# Mutating a minibinder against a bacterial RNase III inhibitor

The target is a bacterial RNase III inhibitor: MSDAPSSDASSSTDRLVLMRGDLTTVAADALVNTANASLMGGGGVDGALHRAAGPRLRAECRKLRGCPMGEARITGAGLLPARYVIHAVGPMWRGGQHGERELLANCYRQVFALVEAHDLRSVAFPSIATGVYGFPIEEAAPIALRAMLSALERLASLERVTAVLFSDADLAVYRRTLDALRTPSPA

The starting binder is: MKLTIEEQIEKEKQEYKDLAEQQVKDYQPKLTPAQFQIIMQNAFDGFKSEVKELLKKAGLPEDYYDFNQ

Predicted complex (target, then binder):
């Protein structure tokens, strides 16, 4: 009888949490903002983060002088329950023929590069670009979740990744997608 | 020499207009009217938030500035 112990405690999916909630209230080493290219704020999650953080966040963002689509930048977090905010500039959905999937994937890659560079142990995400930017959540979720799982496998010091979804419908998409990624296809 | 509250608000207004215009330029030529409106609304929301902070710091009520002009 092969009784090799299961390594559940070291599984990357054990450190990945999906929840419905308000990102501004989630404690983590970094919170990820859904920024526009100016980095100077707007509506949605971006507006909520700036309001909760206070004016120092925007002052720091002003010094960065913008960020190209597909990239990310890091600032302090002001009054947010975090050490940092990582501002990711996702694509506006234009039908899928303008490299939107690759740009979104690069946002996640750049966020996790900053997580690694700052030796962060936890990070919380919204669903980047799936709000008013119109990226279909059924296509965005596997991009996000593959990036999160890959980062958890690669970064031993990363203890927790949280995806904070605004609605139960979005959360359901993320849960179905994660289940599919964790279950190998029958061959 | 300090800017008046009105001068500070106009400086912020112009800054957000310039940022929105640069974003529109970066997306040309394939920006749809709906995407243009997203950029403009985001800039307006940012400007509005900044003006509210300026008014609060100056001890002025939020309706001191009329955003609907």
């Amino acid at each position: 009888m092969s009784d090799a112990p299961s390594s559940d405690a070291s599984s990357s999916t054990d450190r990945l949490v999906l929840m419905r909630g308000d990102l501004t209230t989630v404690a983590a080493d970094a919170l990820v903002n859904t920024a526009n290219a100016s980095l100077m704020g707007g509506g949605g999650v971006d507006g909520a983060l700036h309001r909760a953080a206070g004016p120092r966040l925007r002052a720091e963002c002003r010094k960065l002088r913008g960020c190209p689509m597909g990239e990310a930048r890091i600032t302090g977090a002001g009054l947010l329950p975090a050490r940092y905010v990582i501002h990711a500039v996702g694509p506006m959905w234009r039908g899928g023929q303008h490299g939107e999937r690759e740009l979104l994937a690069n946002c996640y890659r750049q966020v996790f590069a900053l997580v690694e560079a700052h030796d962060l142990r936890s990070v919380a995400f919204p669903s980047i670009a799936t709000g008013v930017y119109g990226f279909p959540i059924e296509e965005a979720a596997p991009i996000a979740l593959r990036a999160m799982l890959s980062a958890l496998e690669r970064l031993a010091s990363l203890e927790r990744v949280t995806a904070v979804l605004f609605s139960d419908a979005d959360l359901a998409v993320y849960r179905r997608t994660l289940d599919a990624l964790r279950t190998p296809s029958p061959a | 020499m300090k800017l008046t509250i009105e001068e500070q608000i106009e400086k912020e207004k112009q800054e957000y207009k310039d940022l929105a215009e640069q974003q529109v330029k970066d997306y040309q030529p394939k920006l749809t009217p709906a995407q243009f409106q997203i950029i403009m609304q985001n800039a307006f929301d940012g400007f509005k938030s900044e003006v509210k902070e300026l008014l609060k710091k100056a001890g002025l009520p939020e309706d001191y500035y009329d955003f609907n002009q």

All structures and changes in binding described here come from prediction, not measurement.

## Y16H+L19A

Y16H+L19A underperforms the starting design, which serves as the template, in silico. On the binder's first helix, Y16 lies against target M40 and hydrogen-bonds to its backbone and to R58, while L19 rests on target S38 and M40. The smaller replacements probably leave this patch poorly covered.

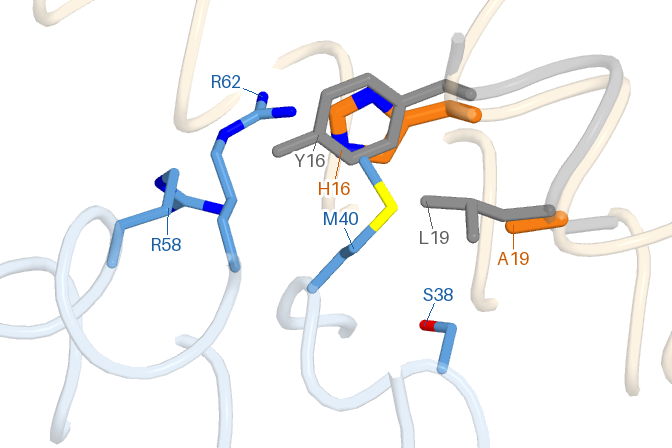
Y16H+L19A near target S38, M40 and R58, with old side chains gray, new ones orange and target residues blue. Throughout, dashed lines are the polar contacts of just the one model drawn; the text counts only contacts that most of the models share.

## N42H+G46L

The predicted effect of N42H+G46L is strongly negative. On the binder's second helix, N42 grazes the target's G41–G43 loop, and the G46 backbone hydrogen-bonds to target R58. Added bulk may prevent this close approach, although the mutant cannot be placed reliably.

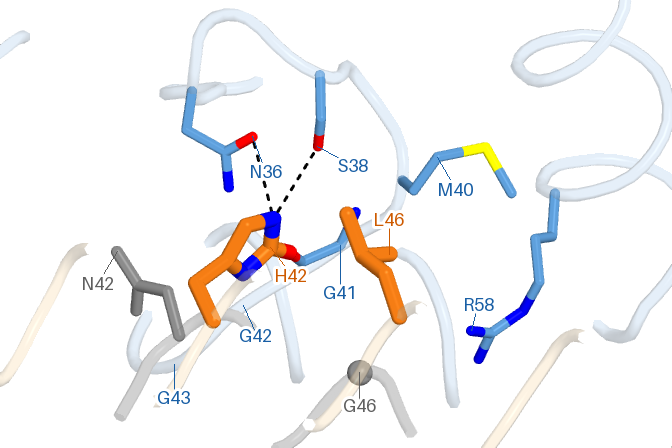
N42H+G46L beside target G41, G42, G43 and R58.

## Q23Y+Q35M

Q23Y+Q35M underperforms the template by a wide margin in silico. Binder Q23, on the first helix, skims target N36, A37 and S38; Q35, on the second, meets target M92. Tyrosine may crowd the loop, or methionine may lack a useful polar tip.

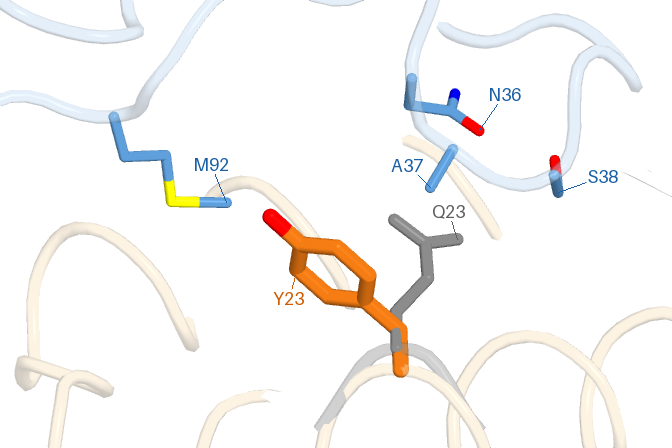
Q23Y overlaid on the template pose, near target N36, A37 and S38.

## Y16I+Q23T

For Y16I+Q23T, the predicted effect is large and negative. Isoleucine cannot reproduce the side-chain hydrogen bonding of binder Y16 near target M40 and R58. Both new residues also branch at the β-carbon, which could weaken the first helix.

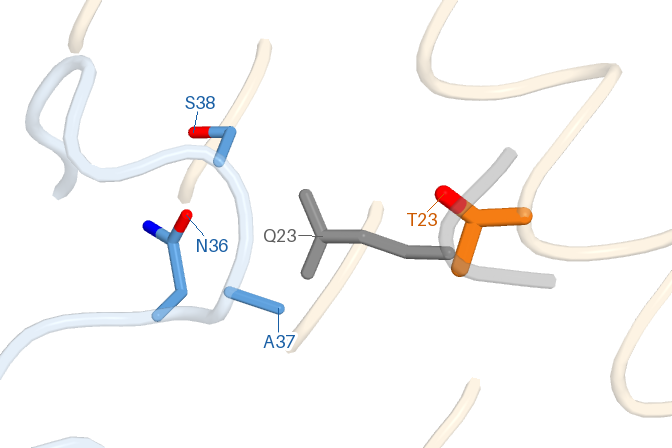
Q23T on the template pose, facing target N36, A37 and S38.

## Q23S+D45N

In silico, Q23S+D45N greatly underperforms the template. Serine shortens a binder side chain that only just reaches the target. Binder D45 sits against target G42 and G43, and asparagine keeps its shape while removing its charge. These contacts do not readily explain so large a loss.

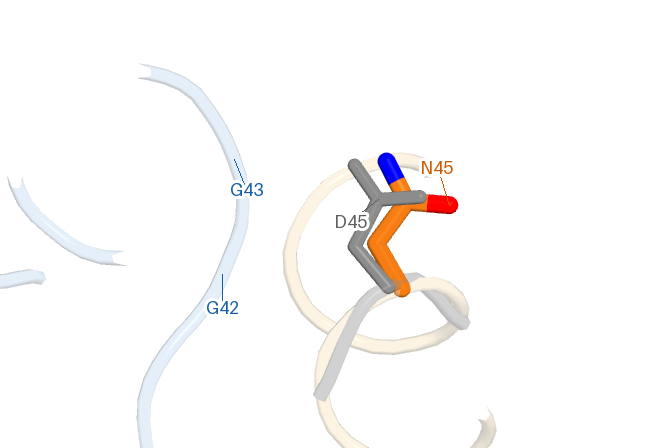
D45N superimposed on the template, beside target G42 and G43.

## Y16E+N42L

Y16E+N42L has a sharply negative predicted effect. The binder exchanges an aromatic ring for a carboxylate beside the nonpolar target M40, and an amide for a hydrocarbon beside the target's glycine-rich loop. Either mismatch in polarity could be responsible.

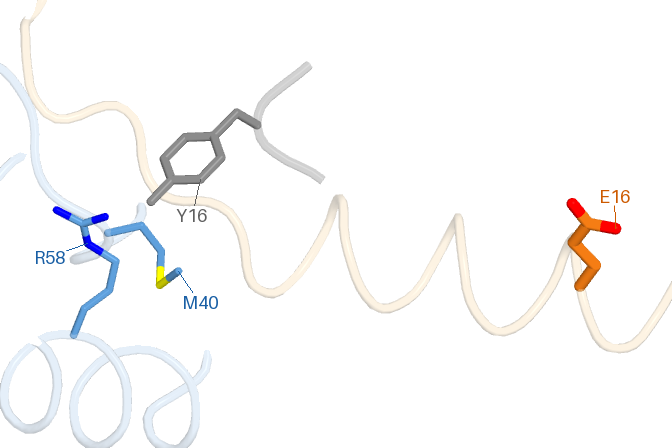
Y16E placed on the template pose, with target M40 and R58.

## E12K+E15D

The mutant E12K+E15D underperforms heavily in silico. Both glutamates, on the binder's first helix, form salt bridges with target R62. Lysine would be expected to repel that arginine, while aspartate retains the complementary charge with less reach.

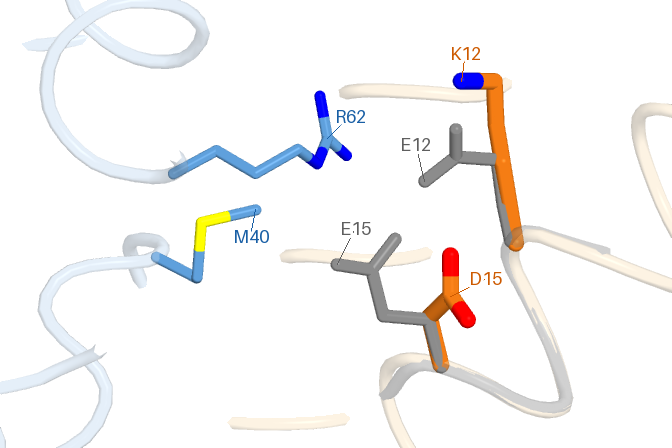
E12K+E15D overlaid on the template, near target M40 and R62.

## L19N+Q23T

With L19N+Q23T, the predicted effect is strongly negative. Asparagine puts a polar amide where binder L19 covers target S38 and M40, plausibly sacrificing hydrophobic contact. As with L19A, a second mutation prevents assigning the loss to this position alone.

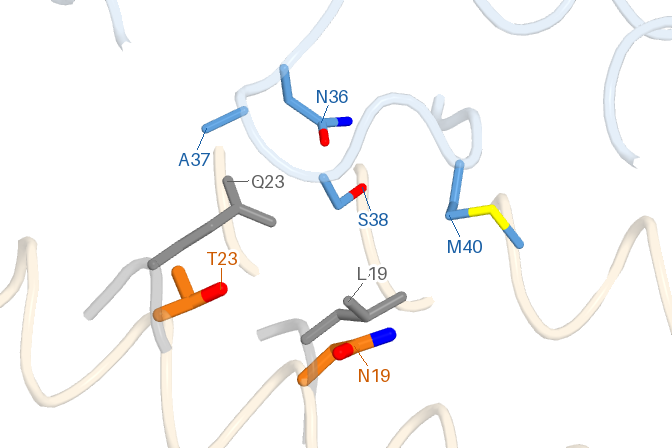
L19N+Q23T on the template pose, along target N36, A37, S38 and M40.

## E12N+Q35R

E12N+Q35R substantially underperforms the template in silico. Neutral asparagine cannot keep the salt bridge from binder E12 to target R62, and arginine brings a long, charged side chain to where Q35 touches target M92. Both could be costly.

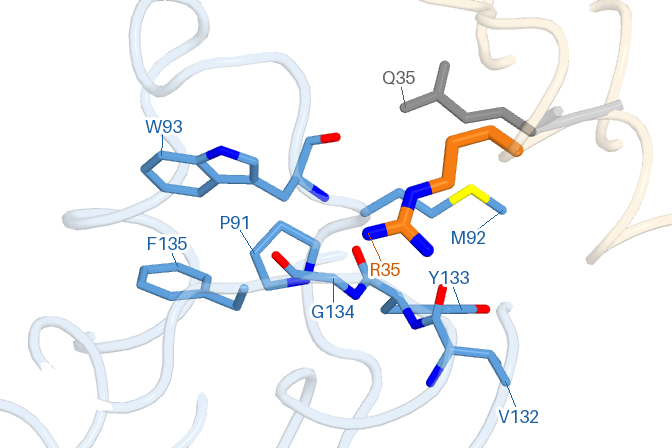
Q35R superimposed on the template, among target M92, W93, V132 and Y133.

## E12D+E50Y

The predicted effect of E12D+E50Y is strongly positive, and this mutant becomes the template. Binder D12 now only brushes target R62. On the second helix, Y50 keeps the packing of E50 against target R58 but gives up its salt bridge.

Elsewhere, binder Q23 gains contact with target A37, and binder Y27 and the P29 backbone engage target R94. Binder I38 and D45 lose their packing against target Y133 and G42, respectively. Tyrosine's broad face suits arginine and may, with these adjustments, outweigh the lost ion pairs, though neither mutation is tested alone.

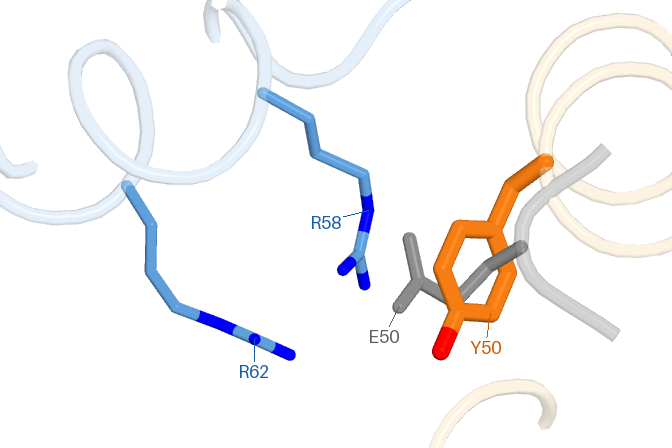
E50Y beside target R58 and R62.

## Q23H+L31F

Q23H+L31F underperforms the new template by a wide margin in silico. Binder Q23 now lies against target N36 and A37, while L31, in the loop between the binder's helices, contacts target M92 and R94. Rigid rings may fit these sites less easily than the side chains they replace.

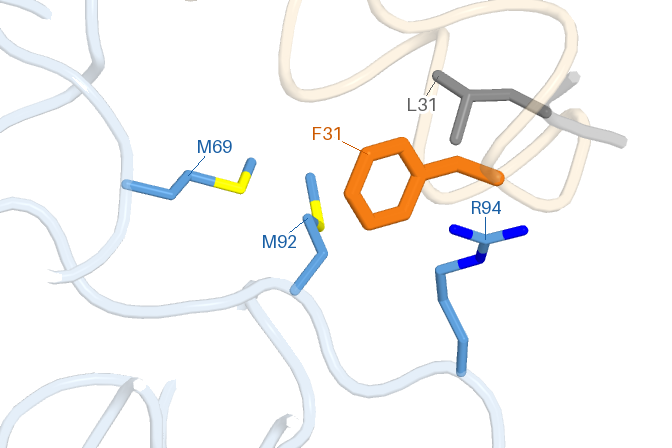
L31F near target M69, M92 and R94.

## Q28G+Y50D

Q28G+Y50D produces a large negative predicted effect. Aspartate could attract target R58, but it removes the binder ring that rests there. Binder Q28 makes only glancing contact with target R94 and H98, so any cost of glycine may come from loosening the first helix.

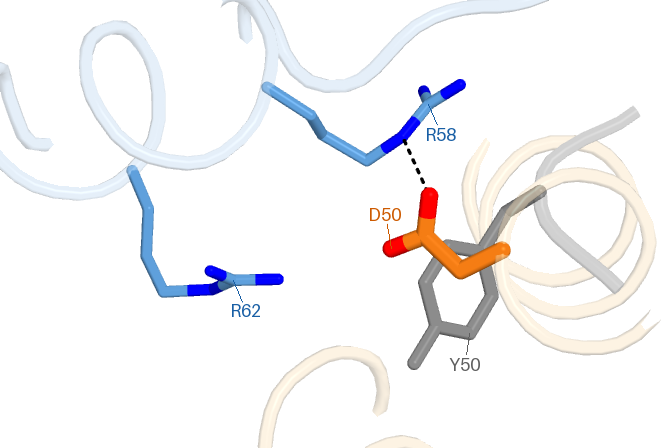
Y50D with target R58 and R62.

## Q23L+S49N

Q23L+S49N outperforms the template in silico, and both mutations are carried forward. Binder L23 keeps the contact with target A37, a natural partner for a nonpolar side chain, but no longer packs against N36. Binder S49 hydrogen-bonds to target R51 in the outgoing template, whereas N49 lies against target R58.

The whole binder also shifts. Its D12, E15 and Y27 gain packing against target R62, R65 and A37, respectively, while its Y16 loses its contacts with target M40 and R58. The improvement may owe as much to this repositioning as to either new side chain.

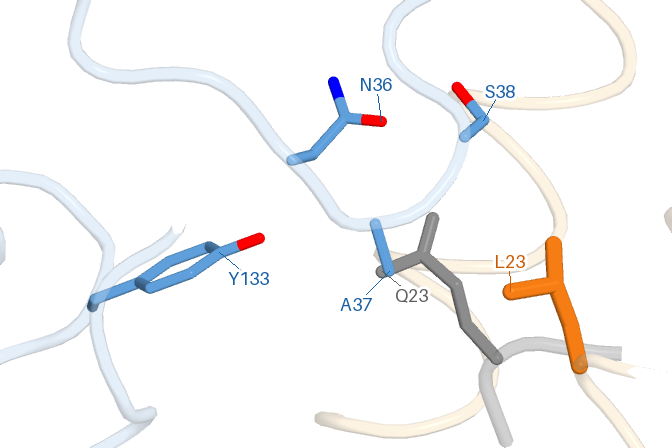
Q23L facing target N36, A37, S38 and Y133.

## E15F+E53R

The predicted effect of E15F+E53R is sharply negative. Binder E15 pairs with target R62 and touches R65; binder E53, on the second helix, pairs with target R58 and touches P55. Removing one negative charge and reversing the other probably spoils the match to this arginine-rich surface.

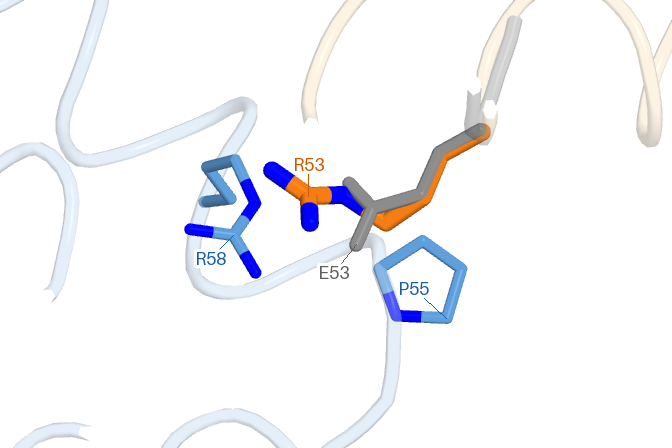
E53R overlaid on the template pose, beside target P55 and R58.

## I38W+N42T

In silico, I38W+N42T underperforms severely. On the binder's second helix, I38 sits against target M92 and N42 against target N36. Tryptophan may be too large for the first site, and threonine too short for the second.

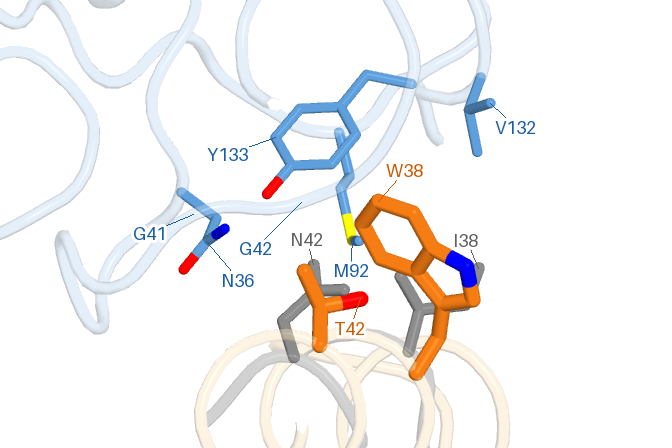
I38W+N42T on the template pose, near target N36, M92, V132 and Y133.

## E15W+Y27F

For E15W+Y27F, the predicted effect is strongly negative. Tryptophan forfeits the salt bridge to target R62. Phenylalanine could preserve the packing of binder Y27 against target A37 and M69, but lacks the hydroxyl needed to bond to the M69 backbone. Either polar loss might account for the result.

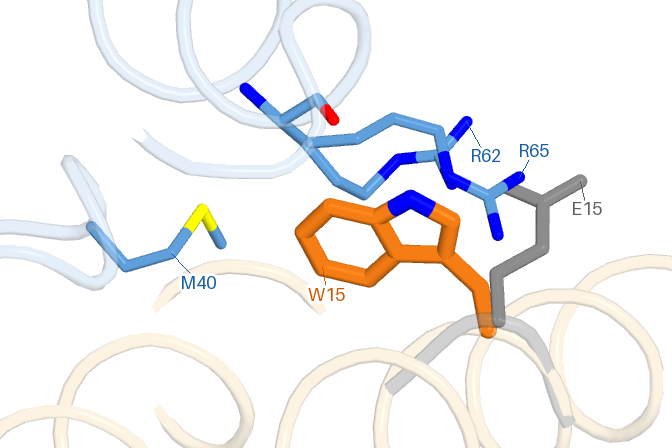
E15W superimposed on the template, with target M40, R62 and R65.

## What the target wants from a binder

The best design, E12D+Q23L+S49N+E50Y, far outperforms the starting binder in silico and has a confidently predicted interface.

Its sequence is: MKLTIEEQIEKDKQEYKDLAEQLVKDYQPKLTPAQFQIIMQNAFDGFKNYVKELLKKAGLPEDYYDFNQ

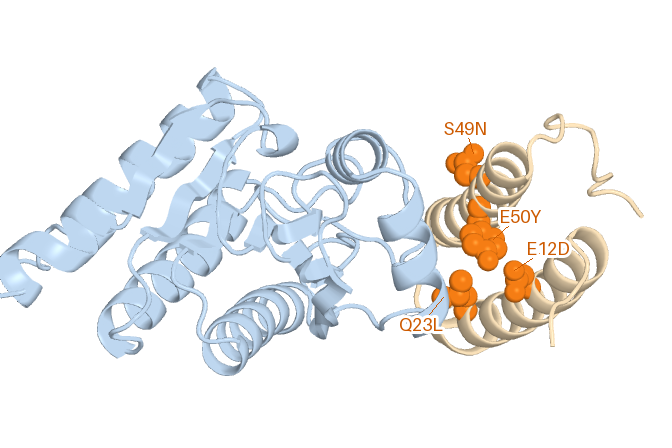
The final complex, with the target pale blue, the binder pale orange and the side chains of E12D+Q23L+S49N+E50Y as orange spheres.

The predictions favor acidic side chains opposite the target's arginines: binder D12 and E15 at R62, and binder E53 at R58, with binder N49 packed alongside. At binder position 50 they favor tyrosine, which in the final complex lies against target M40, A59 and R62 and hydrogen-bonds to R62.

Along the target's loops, they favor medium-sized nonpolar residues: binder L19 on target S38, L23 on target A37, and L31, I38 and I39 around target M92. Polar groups complete the fit. Binder Y27 and Q35 hydrogen-bond to the backbones of target M69 and W93, the binder's K30 backbone bonds to target R94, and binder N42 rests on target N36.

The predictions argue against removing or reversing the charges at binder positions 12, 15 and 53, adding bulky rings at 31 or 38, and dropping the hydroxyl at 27. Because every mutant carries a pair of mutations, each single-position preference remains an inference.